Engineer: A lone tryptophan sits on a strand within the site on our target, a response regulatory domain-containing protein from Ascidiaceihabitans.

The target sequence: MKCLIVEDDPQLCDILRALMEEMGHDAVCVHSIAAAMRKLACAKYELVVMEYQMPDGTTERLSDHVSMFCPNSRVIMITGNPVFIHGEHSVFTPGVDWLLRKPLPTRDLEALVSYAAKDVDHCPTAMMALP

The starting nanobody: QVQLQESGGGLVQAGGSLRLSCAASGRTYTITSTGWFRQAPGKEREFVAAIFIIPDRTYDADSVKGRFAISRDNAKNTVYLQMNSLKPEDTAVYYCAADILFDHSVSESYYGYWGQGTQVTVSS

A model of the two together, with the target as the first chain:
Amino acid sequence: MKCLIVEDDPQLCDILRALMEEMGHDAVCVHSIAAAMRKLACAKYELVVMEYQMPDGTTERLSDHVSMFCPNSRVIMITGNPVFIHGEHSVFTPGVDWLLRKPLPTRDLEALVSYAAKDVDHCPTAMMALP
Amino acid sequence: QVQLQESGGGLVQAGGSLRLSCAASGRTYTITSTGWFRQAPGKEREFVAAIFIIPDRTYDADSVKGRFAISRDNAKNTVYLQMNSLKPEDTAVYYCAADILFDHSVSESYYGYWGQGTQVTVSS
């Protein structure tokens, strides 16, 4: 898969990138919502992994954008935000496919990414994302 | 959104069997876990069994261990609860629940989608 990683911490983003590459996927790191939007305008990504809380905003609108304009893309949201403690927000966030809580267990992310890769392969409709 | 519909409840004599079904529709690919809960009159809702896709695992409450088995048919987007050796204390409304949160406990507070419930009555 081609993966977009949206994480403001460069060290954590490098860890996530290395994990995706070890699993046989191509990963691109960005450190802002604006940079993520530029990448989405220029390329297709089968998976977008995003932190919920960024220093300059939340990624809810980014996940909604992916849902609307990238229908073959999947969204994993990673959060330490207490509002997601009981799962209620994840159910009512229409742009998010899966939710992971911090602290992030590497095995859980690996399992979810592998499941997402199988789901992408079962999608028979090859739709062109925005160029 | 995910929608769940239970079926297969009814009246059965003690020692008998029933199979409950939970059919999922909508964005079913987002479901990471499906569970069964039950509520007897005057009691709190309690966990019965759950199945996780990631990792592929099942969990059973001690009160039903060895008698009930949860399973999934991916082609039908349906989860089953096979209930064997039924007892009068198994009488309850059985609810199907599902969620997208990965690797959560089996507490009902983690489940965001719920069915309407199906009545199971076990007579002596």

Analyst: Every structure and effect here is predicted, with no binding measurements involved. That tryptophan is the target's Trp98. The binder's CDR1 meets neighbouring Asp97, CDR3 pairs with the strand at Leu99, and CDR2 rests on the helix carrying Tyr115. Edited residues are always the binder's, and those they touch are the target's.

Engineer: The first trial puts threonine in place of Leu101, leucine in place of Phe102 and asparagine in place of Tyr110.

Analyst: Leu101 lies against Leu99 and Arg101, Phe102 against Leu100 and Asp108, and Tyr110 against His86. Computed binding stays about level. No reliable pose emerges to explain why, and the parent sequence stands.

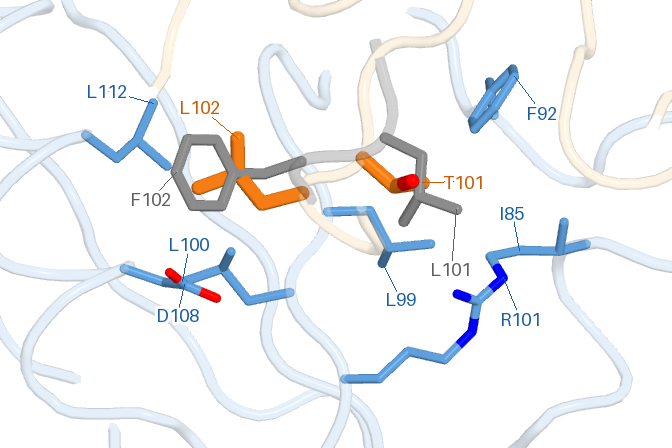
Leucine in place of Phe102 and threonine in place of Leu101 near target Leu99 and Leu100, with old side chains gray, new ones orange and target residues blue. The close-ups each come from a single predicted structure, whose polar contacts are dashed; the description keeps to bonds found in a majority of the models.

Engineer: What about valine in place of Phe102, alone?

Analyst: Besides that packing, Phe102 pairs backbones with Leu99. The edit is predicted to strengthen binding greatly and is kept. Valine retains those contacts and adds target Leu112, while binder Tyr29 gains a backbone hydrogen bond to Trp98. A compact, strand-favoring side chain probably seats better here.

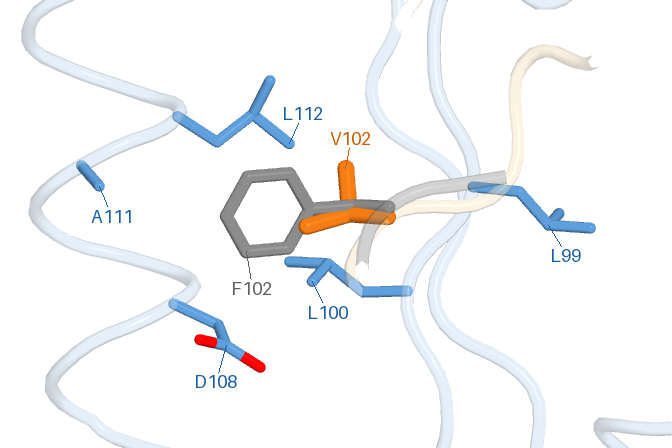
Valine in place of Phe102, near target Leu99, Leu100 and Leu112.

Engineer: And proline in place of Leu101, which touches Leu99, Leu100 and Arg101?

Analyst: Computed binding goes down sharply, leaving no dependable pose. Proline lacks an amide hydrogen and constrains the backbone, so it may disrupt the strand pairing on either side.

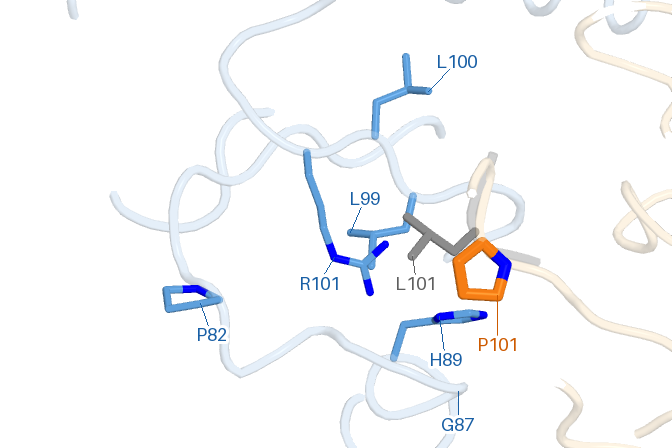
Proline in place of Leu101, near target Leu99 and Arg101.

Engineer: Next are glutamate in place of Tyr29, tyrosine in place of Thr30, tryptophan in place of Val102 and histidine in place of Gly112.

Analyst: Tyr29 and Thr30 contact Asp97, Val102 sits against Leu100 and Leu112, and Gly112 grazes His89. This is expected to be a much weaker binder. Its placement is uncertain, but Asp97 could repel glutamate, and tryptophan may be too bulky.

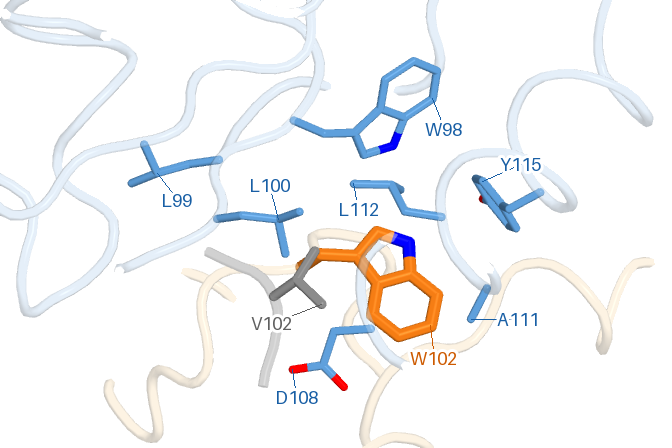
Tryptophan in place of Val102, near target Leu100 and Leu112.

Engineer: How about leucine in place of Arg27, valine in place of Tyr29, phenylalanine in place of Ile100 and tryptophan in place of Tyr111?

Analyst: Arg27 and Tyr29 bond to Asp97, Ile100 pairs with Leu99, and Tyr111 brushes Gly87. The set is predicted to weaken binding greatly. Without a trustworthy pose, losing Asp97's polar partners is only a possible cause.

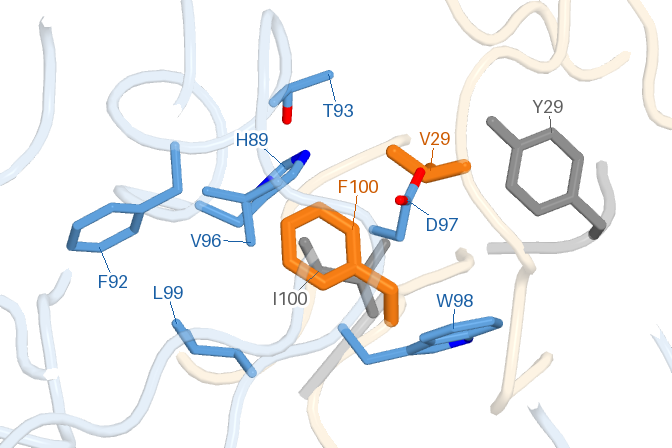
Valine in place of Tyr29 and phenylalanine in place of Ile100, laid onto the parent sequence's pose near target His89 and Asp97.

Engineer: What does glutamate in place of Tyr110 do?

Analyst: The tyrosine now only skims Arg101. Computed binding goes down. Glutamate touches His86 and forms a salt bridge with Arg101, which also pairs with binder Asp103. However, binder Val102 and Asp103 lose their packing against Asp108, perhaps outweighing the new bridges.

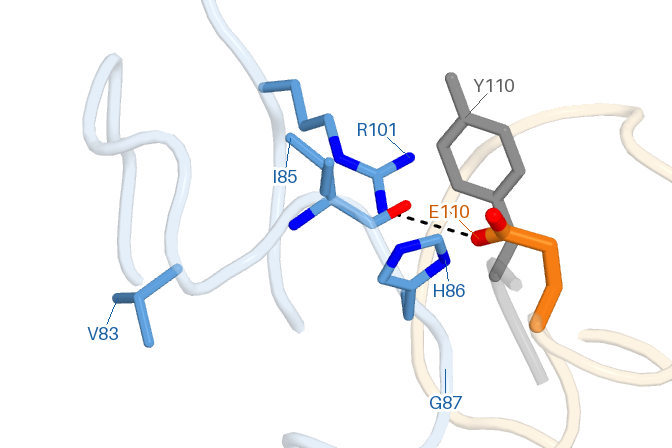
Glutamate in place of Tyr110, near target His86 and Arg101.

Engineer: Consider serine in place of Tyr29, lysine in place of Thr32, glutamate in place of Asp103 and arginine in place of Tyr113.

Analyst: Tyr29 lies against Arg74 and Asp97, Thr32 grazes Trp98, Asp103 contacts Arg101 and Asp108, and Tyr113 hydrogen-bonds to Thr93. A much weaker binder is expected, with no settled pose. Every set replacing Tyr29 has fared badly, though none isolates it.

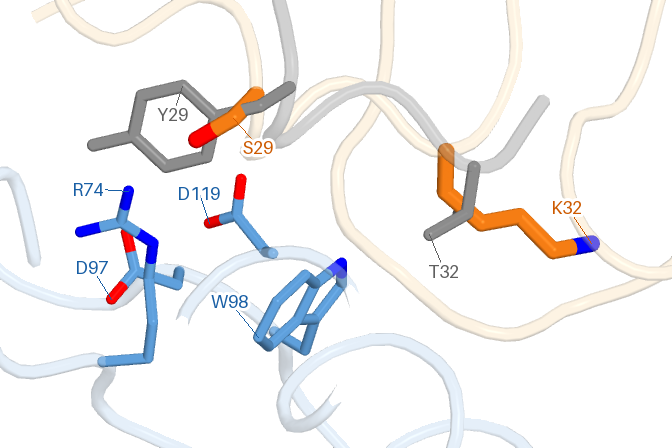
Serine in place of Tyr29 and lysine in place of Thr32, near target Arg74, Asp97 and Trp98.

Engineer: And serine in place of Arg27, glutamate in place of Ile53 and serine in place of Val102?

Analyst: Arg27 bridges to Asp97, Ile53 leans on Tyr115, and Val102 meets the target's leucines. Computed binding goes down steeply, and the parent sequence stays. No pose is convincing, but polar side chains plausibly suit those greasy surfaces poorly.

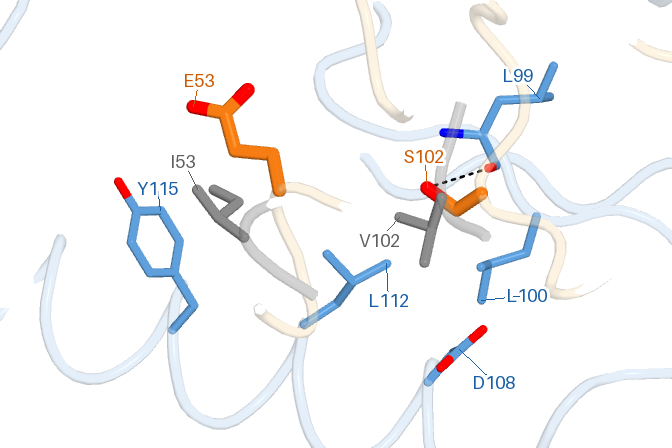
Serine in place of Val102 and glutamate in place of Ile53, near target Leu100, Leu112 and Tyr115.

Engineer: What of tryptophan in place of Ile54, leucine in place of Asp99 and tryptophan in place of Leu101?

Analyst: Ile54 covers Ala111, Leu112 and Tyr115, Asp99 hydrogen-bonds to His89, and Leu101 lies along the strand. These edits are predicted to weaken binding. Trp54 keeps the helix contacts and Trp101 reaches Thr79 and Phe84, but the His89 bond and binder Tyr29's bond to Trp98 disappear. Extra bulk apparently fails to compensate.

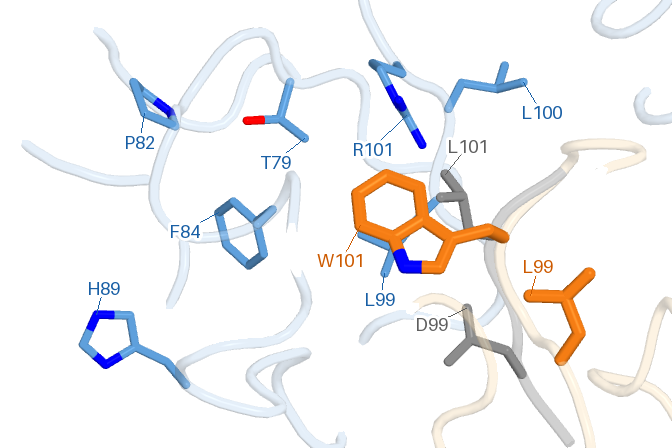
Tryptophan in place of Leu101 and leucine in place of Asp99, near target Thr79, Phe84 and His89.

Engineer: Now take methionine in place of Arg27, arginine in place of Thr30 and glutamate in place of Tyr110.

Analyst: Arg27 bridges to Asp97, Thr30 rests against it, and Tyr110 skims Arg101. Computed binding goes up, making this the parent sequence. Met27 has no steady contact, but Arg30 takes over the bridge and adds backbone bonds to Pro94, Val96 and Trp98. Glu110 bridges to Arg101, yet was unfavorable alone, so Arg30 is a plausible, unisolated contributor.

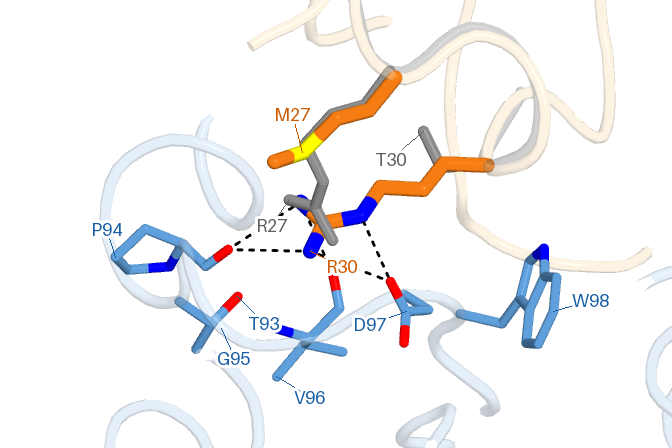
Arginine in place of Thr30 and methionine in place of Arg27, near target Pro94, Val96 and Asp97.

Engineer: Then arginine in place of Met27, leucine in place of Ile54, leucine in place of Pro55 and asparagine in place of Ile100?

Analyst: Met27 and Pro55 lack steady contacts, Ile54 covers the helix, and Ile100 pairs with Leu99. This is expected to be a stronger binder, and all the edits carry forward. Asn100 keeps the pairing and adds bonds to the Val96 and Asp97 backbone, which may help. Leu54 preserves the helix contacts, while Arg27 and Leu55 only brush the target.

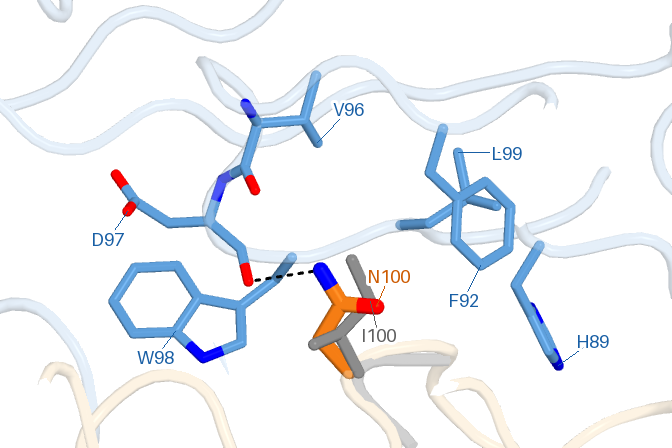
Asparagine in place of Ile100, near target Val96, Asp97 and Leu99.

Engineer: What about asparagine in place of Thr28, arginine in place of Leu101, glutamate in place of Asp103 and threonine in place of Ser105?

Analyst: Leu101 touches Leu99 and Arg101, Asp103 abuts Asp108, and the others make glancing contact. The combination is predicted to weaken binding. Glu103 bridges to Arg107, but the new arginine sits near target Arg101, and binder Val102 loses its backbone bond to Leu99. Repulsion may disturb the pairing.

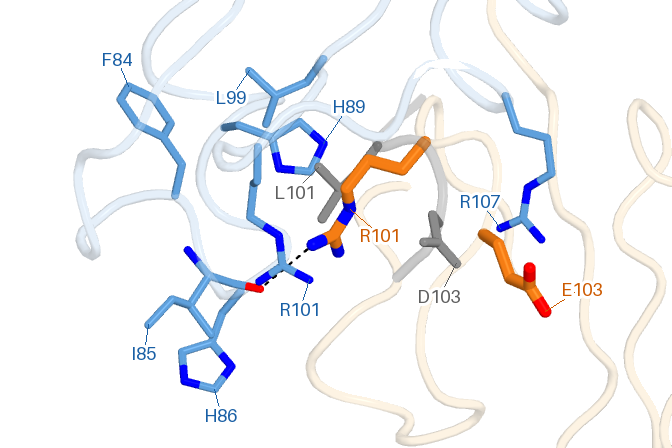
Arginine in place of Leu101 and glutamate in place of Asp103, near target Leu99, Arg101 and Arg107.

Engineer: And asparagine in place of Arg27, phenylalanine in place of Ile53, isoleucine in place of Asp103 and aspartate in place of Gly112?

Analyst: Arg27 grazes Ser67, Ile53 meets Tyr115, Asp103 abuts Asp108, and Gly112 has no steady partner. Computed binding goes far down. Ile103 touches Arg101 and Asp112 hydrogen-bonds to Ser90, but Phe53 loses Tyr115, possibly loosening the hold on the helix.

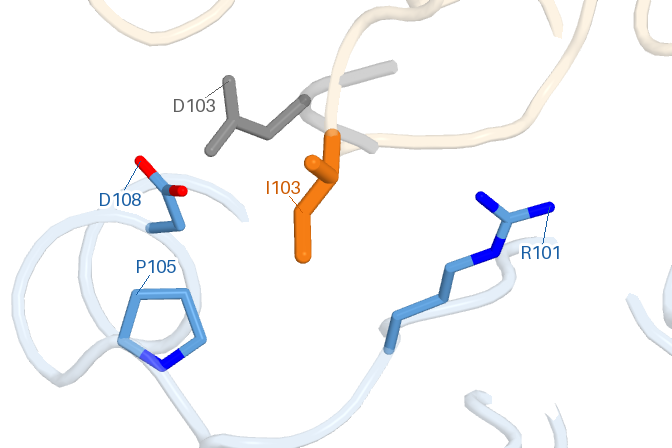
Isoleucine in place of Asp103, near target Arg101 and Asp108.

Engineer: Next come asparagine in place of Ser33, tyrosine in place of Phe52, aspartate in place of Ser107 and leucine in place of Gly112.

Analyst: None of the old residues touches the target steadily. Together the edits are predicted to strengthen binding, and they join the parent sequence. Tyr52 hydrogen-bonds to Asp108 and the new leucine rests on Ser90, while Asn33 and Asp107 remain unengaged. The gain may come from widening the interface.

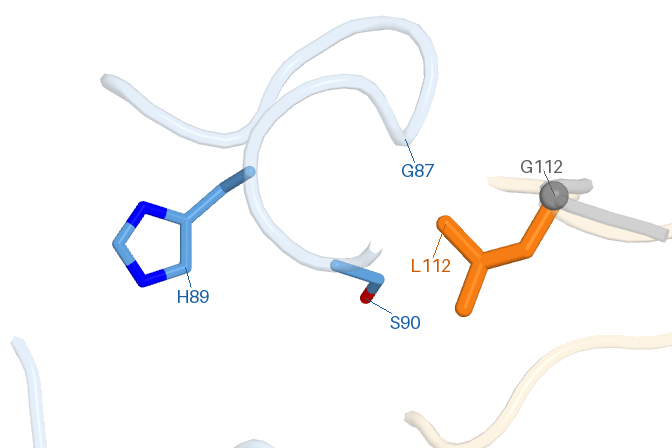
Leucine in place of Gly112, near target His89 and Ser90.

Engineer: How about tyrosine in place of Leu54, lysine in place of Leu55, histidine in place of Asp103 and threonine in place of Ser109?

Analyst: Leu54 covers the helix, Leu55 brushes it, Asp103 now bridges to Arg101, and Ser109 grazes His86. A far weaker binder is expected. Thr109 settles against His86, but Tyr54 retains only Ala111, His103 touches Arg101 without the bridge, and binder Tyr52 leaves Asp108. The larger ring may displace CDR2.

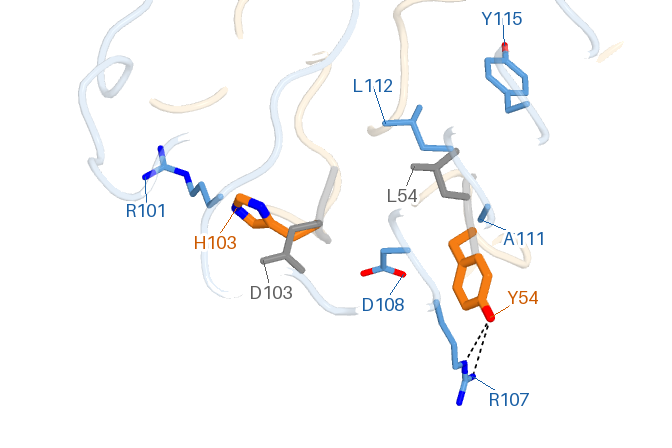
Tyrosine in place of Leu54 and histidine in place of Asp103, near target Arg101, Ala111 and Tyr115.

Engineer: What follows from valine in place of Leu54, threonine in place of Glu110 and phenylalanine in place of Tyr111?

Analyst: Leu54 sits on the helix, Glu110 bridges to Arg101, and Tyr111 skims His86. Computed binding goes down. Valine keeps the helix contacts, so likelier causes are the missing bridge and the bonds lost from binder Tyr52 to Asp108 and binder Arg30 to Trp98.

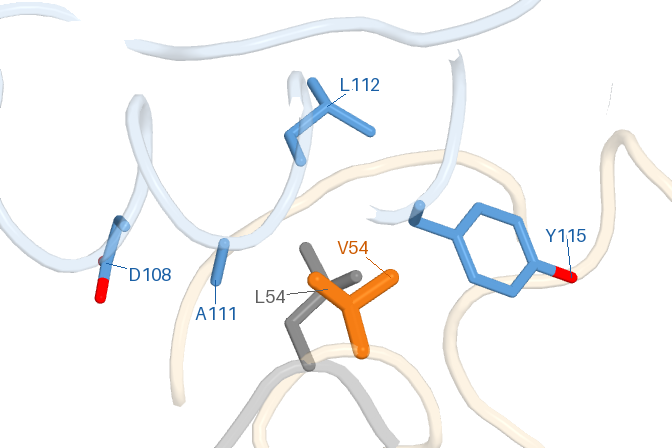
Valine in place of Leu54, near target Ala111, Leu112 and Tyr115.

Engineer: And tryptophan in place of Leu101, alanine in place of Val102, histidine in place of Ser109 and glutamine in place of Glu110?

Analyst: Leu101 and Val102 line the strand, Ser109 grazes His86, and Glu110 bridges to Arg101. Computed binding is essentially unchanged, so the parent sequence stays. Trp101 adds Thr79 and Leu100, Ala102 keeps the pairing with less packing, and Gln110 hydrogen-bonds to Arg101. Gains and losses may cancel.

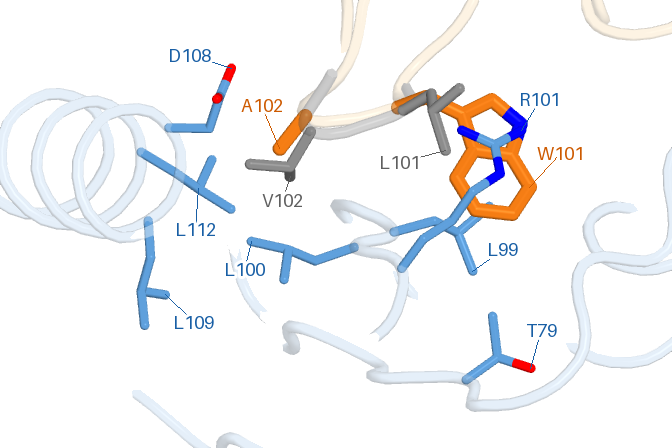
Alanine in place of Val102 and tryptophan in place of Leu101, near target Thr79, Leu99 and Leu100.

Engineer: Which design is best overall?

Analyst: The one that introduces binder Tyr52 and Leu112, expected to be a far stronger binder than the start: QVQLQESGGGLVQAGGSLRLSCAASGRTYRITNTGWFRQAPGKEREFVAAIYILLDRTYDADSVKGRFAISRDNAKNTVYLQMNSLKPEDTAVYYCAADNLVDHSVDESEYLYWGQGTQVTVSS

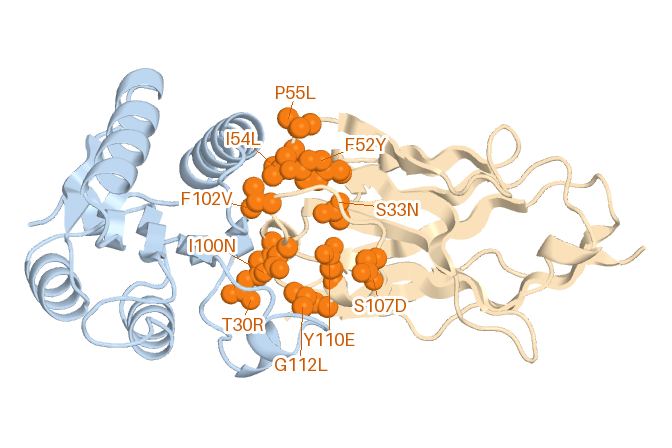
The final complex, with target pale blue, binder pale orange and side chains differing from the start as orange spheres.

Engineer: What does this target want from a binder?

Analyst: The predictions favor CDR3 pairing with target Leu99, using asparagine at binder position 100, a hydrophobic residue at 101 and a compact nonpolar one at 102, where valine is the only gain isolated to a single edit. They also favor binder Tyr29 and Arg30 around target Asp97, and aliphatic residues at binder 53 and 54 against the helix. At the edges, binder Tyr52 reaches Asp108, binder Leu112 reaches Ser90, and acids at binder 103 and 110 pair with target Arg101, though a new salt bridge alone guarantees nothing.

They disfavor proline at binder 101. Judging from combined edits only, they also disfavor arginine there, tryptophan or serine at 102, aromatic rings at 53 or 54, glutamate at 53, and replacing Tyr29.